# Nanobody substitutions against a Clostridium XRE-family regulator

The target is a Clostridium DNA-binding transcriptional regulator with an XRE-family helix-turn-helix domain.

Target sequence: MINIGKNLKDYREKSNLTQQQVADAIGVSKGAIGHWENNVRSVNLVIIERLAKLYSTSASSLIGDENYKIKTSENVNLLDKIILDLANEGYFQDDKGFEDLDKSHKQILIGALNSHIKKILNK

Starting nanobody, numbered sequentially like the target: QVQLQESGGGLVQAGGSLRLSCAASGRTFSINAMGWFRQAPGKEREFVAAIHLEFGVTKYVDSVKGRFTISRDNSKNTVYLEMNSLKPEDTAVYYCGASRKWLGNSDSVEEVDYWGQGTQVTVSS

Computed backbone of the complex, before any changes:
């Protein structure tokens, strides 16, 4: 991800907002805004979409089209992949669901869910 | 598509207060920001204050900071401008503006999609 932080800063300044105002608006710390704008930490797609809405632009315009394609590719949901793999192996047929999985497969899905939660919350 | 109705203007002595209201109707789901602008006689329309309707972020022109407060009531699709410590130089026609974009800079006049009719505010010395 090249120069996404500069794009974030440029759009914030064009919107005439301080880092603190943005932080308050989207529910993060001022430090998080600074780390994203200085490329110290990666920013997930959920945060990018909220910033784009705040700055009255699209996510692809905010971070650049090539970076947006990369970011959406990086955010392929592991939970969805595991669900599809299990479905391809014959699970979930005949209205069967999570409760019908054996213990091992339940634990795999729980792990993927926890990973997805951390990813959404940018942890 | 969006109609804006201002109210609350009038004549007040210097140091006094007024509260302006702007009610939005029509296709209000399409607007993201509302704001107040003013035009003194012989001057161009200038930005006063704006508020982001979803995020609640506010912005003010420097000359009104600490004296004016913009707020919103989304249940009524209405924004307010509380004007305190009014000065004769605040005398102007005040216009409500609404936009599909954020209105947070001094050149925001060009970003306004919908204008109200204006309400006169006169501050006597």
């Amino acid at each position: 991800m090249i120069n996404i932080g500069k794009n974030l800063k440029d759009y914030r300044e064009k919107s005439n907002l301080t880092q603190q105002q943005v932080a308050d608006a989207i529910g993060v710390s001022k430090g998080a805004i600074g780390h994203w704008e200085n490329n110290v930490r990666s920013v997930n797609l959920v945060i990018i979409e909220r910033l784009a809405k705040l700055y009255s632009t699209s996510a692809s315009s905010l971070i650049g089209d090539e970076n947006y394609k990369i970011k959406t590719s990086e955010n392929v949901n592991l939970l969805d992949k595991i669900i599809l793999d299990l479905a391809n192996e014959g699970y979930f047929q005949d209205d069967k669901g999570f409760e019908d999985l054996d213990k091992s497969h339940k634990q795999i899905l729980i792990g993927a869910l926890n990973s997805h939660i951390k990813k959404i919350l940018n942890k | 598509q969006v109609q804006l109705q201002e109210s609350g203007g009038g004549l007040v002595q210097a140091g006094g207060s007024l509260r302006l209201s702007c009610a939005a109707s029509g296709r209000t789901f399409s607007i993201n920001a509302m704001g107040w602008f003013r035009q003194a006689p012989g001057k161009e329309r200038e930005f006063v204050a704006a508020i982001h309707l979803e995020f609640g972020v506010t912005k003010y022109v420097d000359s009104v900071k600490g004296r004016f407060t913009i707020s919103r009531d989304n249940s009524k699709n209405t924004v307010y401008l509380e004007m305190n410590s009014l000065k004769p130089e605040d005398t102007a026609v005040y216009y409500c503006g609404a936009s599909r974009k954020w209105l947070g800079n001094s050149d925001s006049v060009e970003e306004v999609d919908y204008w109200g009719q204006g309400t006169q505010v006169t501050v006597s010395s």

None of these binders has been made or assayed; all structures and binding effects are predictions.

## Round 1: Ser108→Ala

Ser108→Ala, in the binder's CDR3, increases predicted affinity. The starting design has no reliably modelled binding mode, and Ala108 makes no persistent contact with the target, so contacts do not explain the gain. The variant becomes the incumbent, the design on which the next substitution is made.

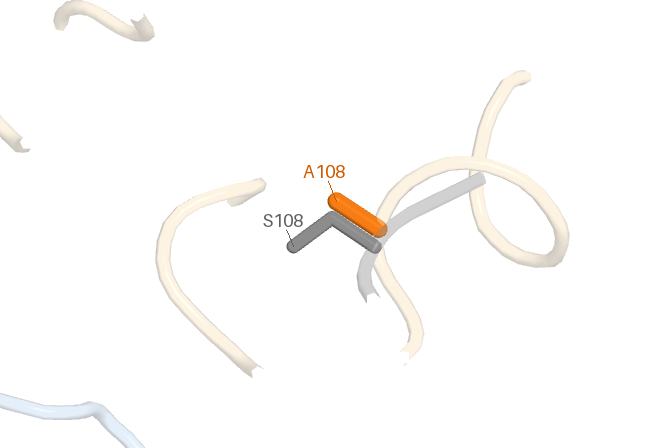
Ser108→Ala, with no target residue near enough to draw; close-ups show old side chains in gray, new ones in orange and target residues in blue. These views use one predicted model apiece and draw its polar contacts as dashes; the text counts only contacts that most of the models share.

## Round 2: Glu54→Arg

Against the incumbent, Glu54→Arg in CDR2 is predicted to bind far worse. Glu54 rests against target Lys53 and forms a salt bridge with it, whereas the variant cannot be placed reliably. Arginine probably turns that attraction into repulsion between positive charges. Glu54 stays.

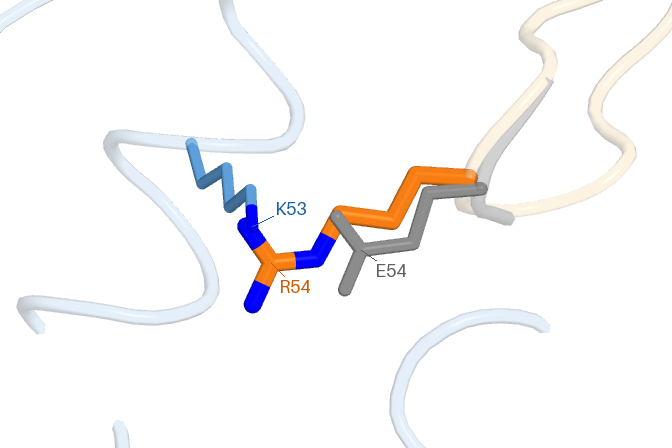
Glu54→Arg beside target Lys53, with the variant overlaid on the earlier design's pose.

## Round 3: Glu54→Trp

With Glu54→Trp in place, modelled binding is much weaker than the incumbent's. Again no dependable pose emerges. Tryptophan is uncharged, so the loss shared with arginine more likely reflects removal of the salt bridge to target Lys53, or added bulk, than repulsion alone. Glu54 is retained.

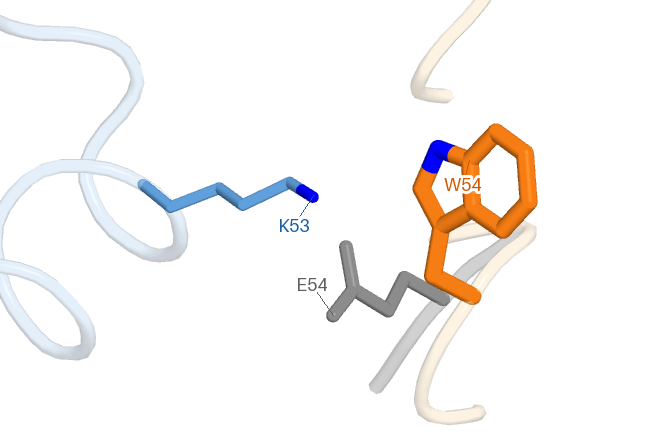
Glu54→Trp beside target Lys53, with the variant overlaid on the earlier design's pose.

## Round 4: Lys59→His

The computed outcome of Lys59→His in CDR2 is a large improvement. Both residues lie against Asn16 in a target loop, and binder Val57 now also contacts target Gln21. The shorter, mostly neutral histidine may let CDR2 settle closer to the target. The variant becomes the incumbent.

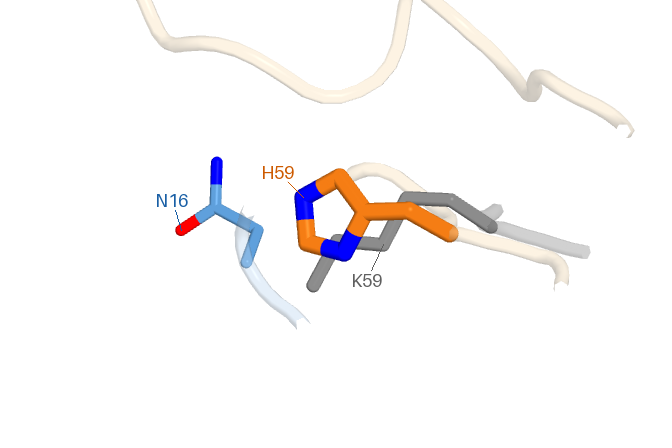
Lys59→His beside target Asn16.

## Round 5: Lys101→Arg

Lys101→Arg in CDR3 roughly ties with the incumbent in predicted binding. Arginine keeps lysine's contact with target Ser56 and adds a hydrogen bond to its backbone. The two long, positive side chains appear interchangeable here, and the extra bond brings no evident benefit. Lys101 stays.

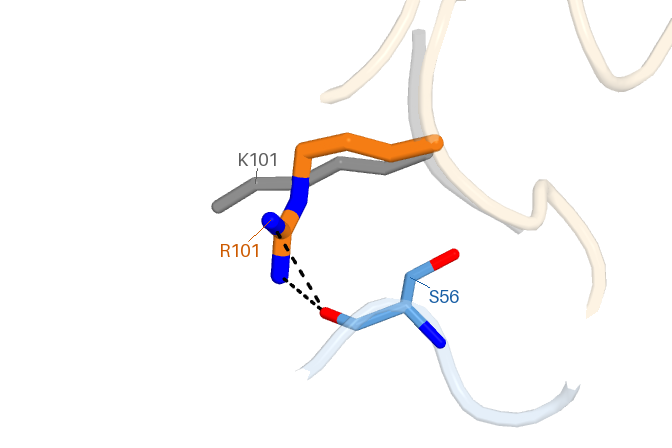
Lys101→Arg beside target Ser56.

## Round 6: Phe55→Met and Asn105→Leu

Together, Phe55→Met in CDR2 and Asn105→Leu in CDR3 severely hurt predicted binding. Phe55 sits against the target's helical residues Ala25, Lys53 and Leu54. Methionine keeps only Leu54, and binder Glu54 loses its packing against Lys53. Asn105 grazes target Lys14, Ser15 and Asn16, whereas leucine leans on Ser15. Losing the ring's broad surface is a plausible cause, but the two effects cannot be separated. Neither substitution is kept.

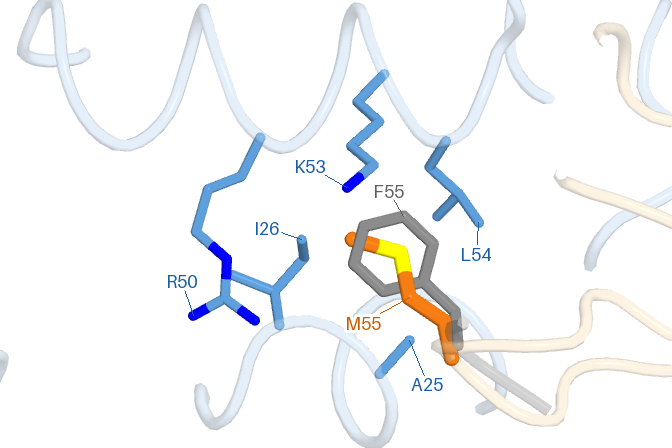
Phe55→Met with target Ala25, Ile26, Arg50, Lys53 and Leu54.

## Round 7: Gly104→Pro

Within CDR3, Gly104→Pro sharply decreases predicted affinity. The backbone hydrogen bond to target Asn16 survives, and proline adds contact with Ser15, so these contacts do not explain the loss. Proline may strain a loop shape that glycine adopts easily. Gly104 stays.

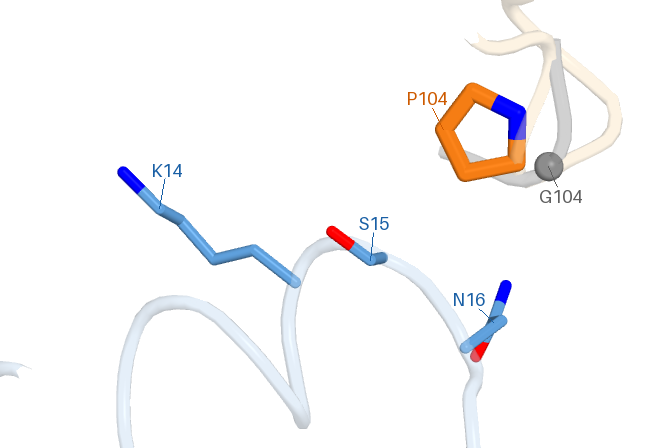
Gly104→Pro with target Lys14, Ser15 and Asn16.

## Round 8: Phe55→Trp

Compared with the incumbent, Phe55→Trp is computed to bind far worse. Tryptophan keeps the contacts with target Ala25, Lys53 and Leu54 and adds a hydrogen bond to the Ala25 backbone. However, binder Glu54 no longer packs against target Lys53, nor binder Val57 against target Leu54. The larger ring seems to displace its neighbours, which suggests that this site needs a close fit in shape. Phe55 is retained.

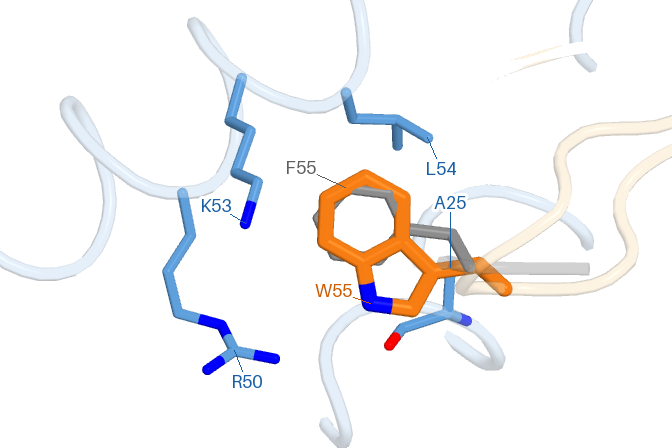
Phe55→Trp with target Ala25, Arg50, Lys53 and Leu54.

## Round 9: Arg100→Trp and Lys101→Val

With Arg100→Trp and Lys101→Val in CDR3, predicted binding is much weaker than the incumbent's. Neither residue at position 100 touches the target consistently, and valine, like lysine, contacts target Ser56. The contacts therefore offer no explanation. The pair removes two positive charges and may reshape the loop, but neither change can be singled out. Both are discarded.

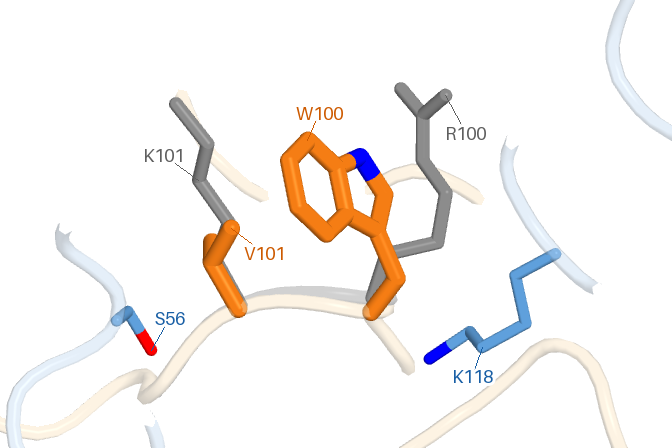
Arg100→Trp and Lys101→Val with target Ser56 and Lys118, the old binder overlaid on the new pose.

## Round 10: Phe55→Tyr and Gly104→Leu

The modelled outcome of Phe55→Tyr with Gly104→Leu is a large loss. The incumbent uses Phe55 against target Ala25, Lys53 and Leu54, and the Gly104 backbone against Asn16; the variant has no trustworthy pose. Either a hydroxyl on the snugly fitted ring or a side chain in place of glycine could be responsible. The incumbent stands.

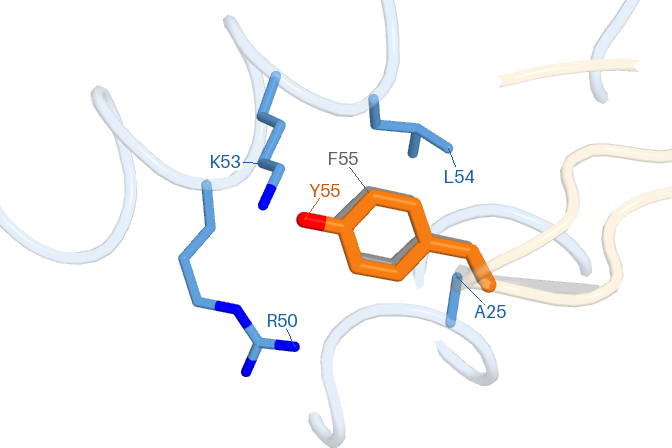
Phe55→Tyr with target Ala25, Arg50, Lys53 and Leu54, the variant overlaid on the earlier design's pose.

## Round 11: Val57→Ile

For Val57→Ile in CDR2, predicted binding strongly favors the incumbent. Both residues contact target Leu17, Gln21 and Leu54, so no lost partner accounts for the result. The space may be too tight for even one more carbon. Val57 stays.

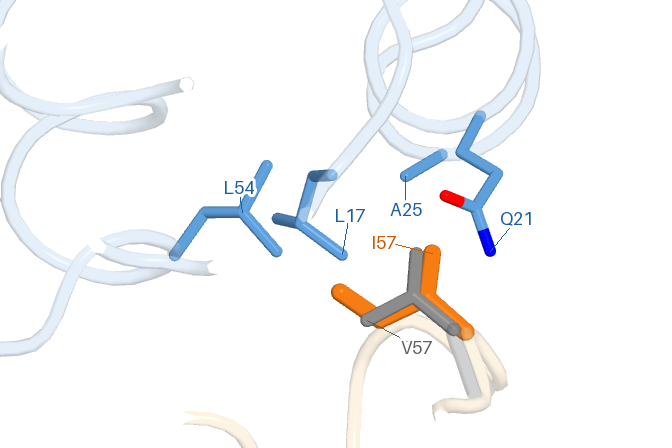
Val57→Ile with target Leu17, Gln21, Ala25 and Leu54.

## Round 12: Arg100→Ile

Arg100→Ile is about neutral for predicted binding. Neither residue maintains contact with the target. The charge at position 100 thus appears dispensable, which points to tryptophan's bulk, Lys101→Val or their combination as the cause of the loss in round 9. The incumbent keeps Arg100.

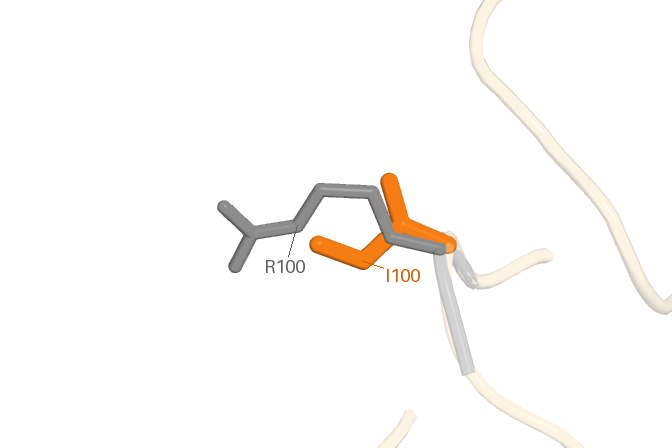
Arg100→Ile, with no target residue near enough to draw.

## Round 13: Val57→Met and Trp-free CDR2 partner His59→Thr

Within CDR2, Val57→Met with His59→Thr greatly decreases predicted affinity. In the incumbent, Val57 meets target Leu17, Gln21 and Leu54, and His59 meets Asn16. The variant's placement is too uncertain to assign contacts. Methionine may crowd the valine site, or threonine may cover Asn16 poorly; the pair does not distinguish these possibilities. Neither is kept.

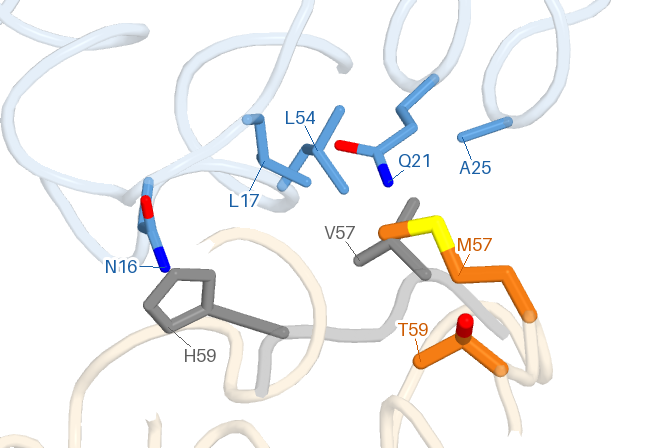
Val57→Met and His59→Thr with target Asn16, Leu17, Gln21, Ala25 and Leu54.

## Round 14: Asn105→Thr and Asp107→Asn

Relative to the incumbent, Asn105→Thr with Asp107→Asn in CDR3 is predicted to bind better. Threonine, like asparagine, only brushes target Lys14, Ser15 and Asn16, and position 107 has no lasting contact before or after. An indirect effect on loop shape or charge is possible, but contacts do not explain the gain, and neither substitution can be credited alone. The variant becomes the incumbent.

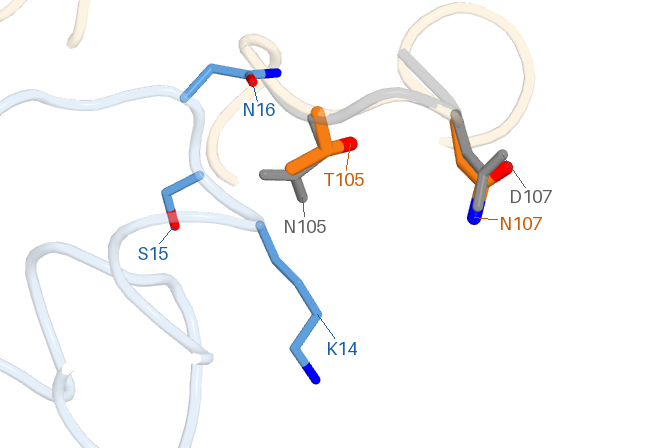
Asn105→Thr and Asp107→Asn with target Lys14, Ser15 and Asn16.

## Round 15: Val57→Met and Thr58→Lys

With Val57→Met and Thr58→Lys in CDR2, computed binding is far weaker than the incumbent's. Methionine keeps target Leu17 and Leu54 but trades Gln21 for Ala25, and binder Glu54 loses its packing against target Lys53. Lys58 preserves threonine's backbone hydrogen bond to Gln21. Crowding at position 57 would fit rounds 11 and 13, although lysine may also contribute. Both substitutions are discarded.

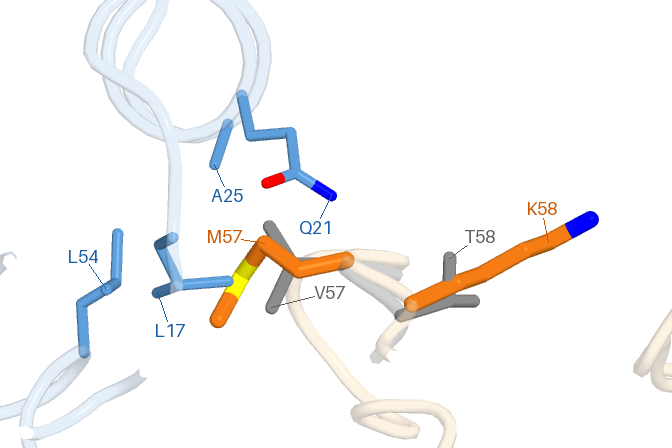
Val57→Met and Thr58→Lys with target Leu17, Gln21, Ala25 and Leu54.

## Final design

The best design is the round 14 variant, carrying Lys59→His, Asn105→Thr, Asp107→Asn and Ser108→Ala. It is predicted to bind far better than the starting nanobody, and its interface is modelled with confidence.

Final sequence: QVQLQESGGGLVQAGGSLRLSCAASGRTFSINAMGWFRQAPGKEREFVAAIHLEFGVTHYVDSVKGRFTISRDNSKNTVYLEMNSLKPEDTAVYYCGASRKWLGTSNAVEEVDYWGQGTQVTVSS

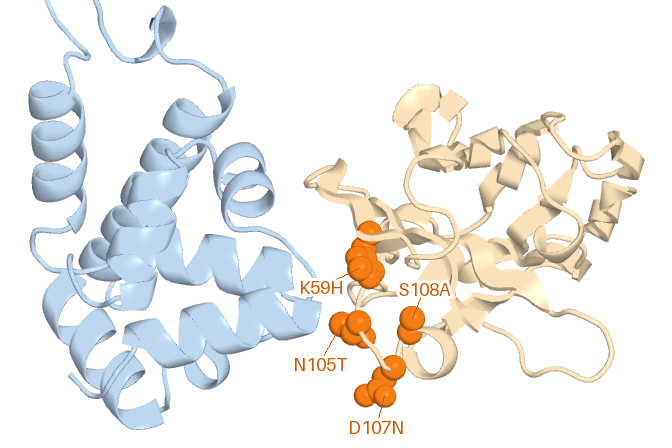
The final complex, with the target in pale blue, the binder in pale orange and side chains that differ from the start as orange spheres.

## What the target wants from a binder

In CDR2, the predictions favor an acidic Glu54 paired with target Lys53, the plain aromatic ring of Phe55 against Ala25, Lys53 and Leu54, and a compact Val57 against Leu17, Gln21 and Leu54. Binder Thr58 bonds to Gln21 through its own backbone. His59 is preferred to lysine; in the final model it rests on target Asn16 and hydrogen-bonds to that residue's backbone.

In CDR3, they favor a long, basic residue at position 101 against target Ser56 and a flexible Gly104, whose backbone bonds to Asn16. Binder Trp102, never varied, lies against target Ser15 and Leu17, hydrogen-bonds to the Ser15 backbone and uses its own backbone to bond to Ser56. Away from firm contacts, Ala108 and the Thr105/Asn107 pair are favored, and position 100 tolerates isoleucine.

The predictions argue against removing the charge at binder position 54, enlarging the side chains at 55 or 57, and placing proline at 104. An added hydrogen bond or contact is not enough to improve modelled binding, particularly when neighbouring residues lose their fit.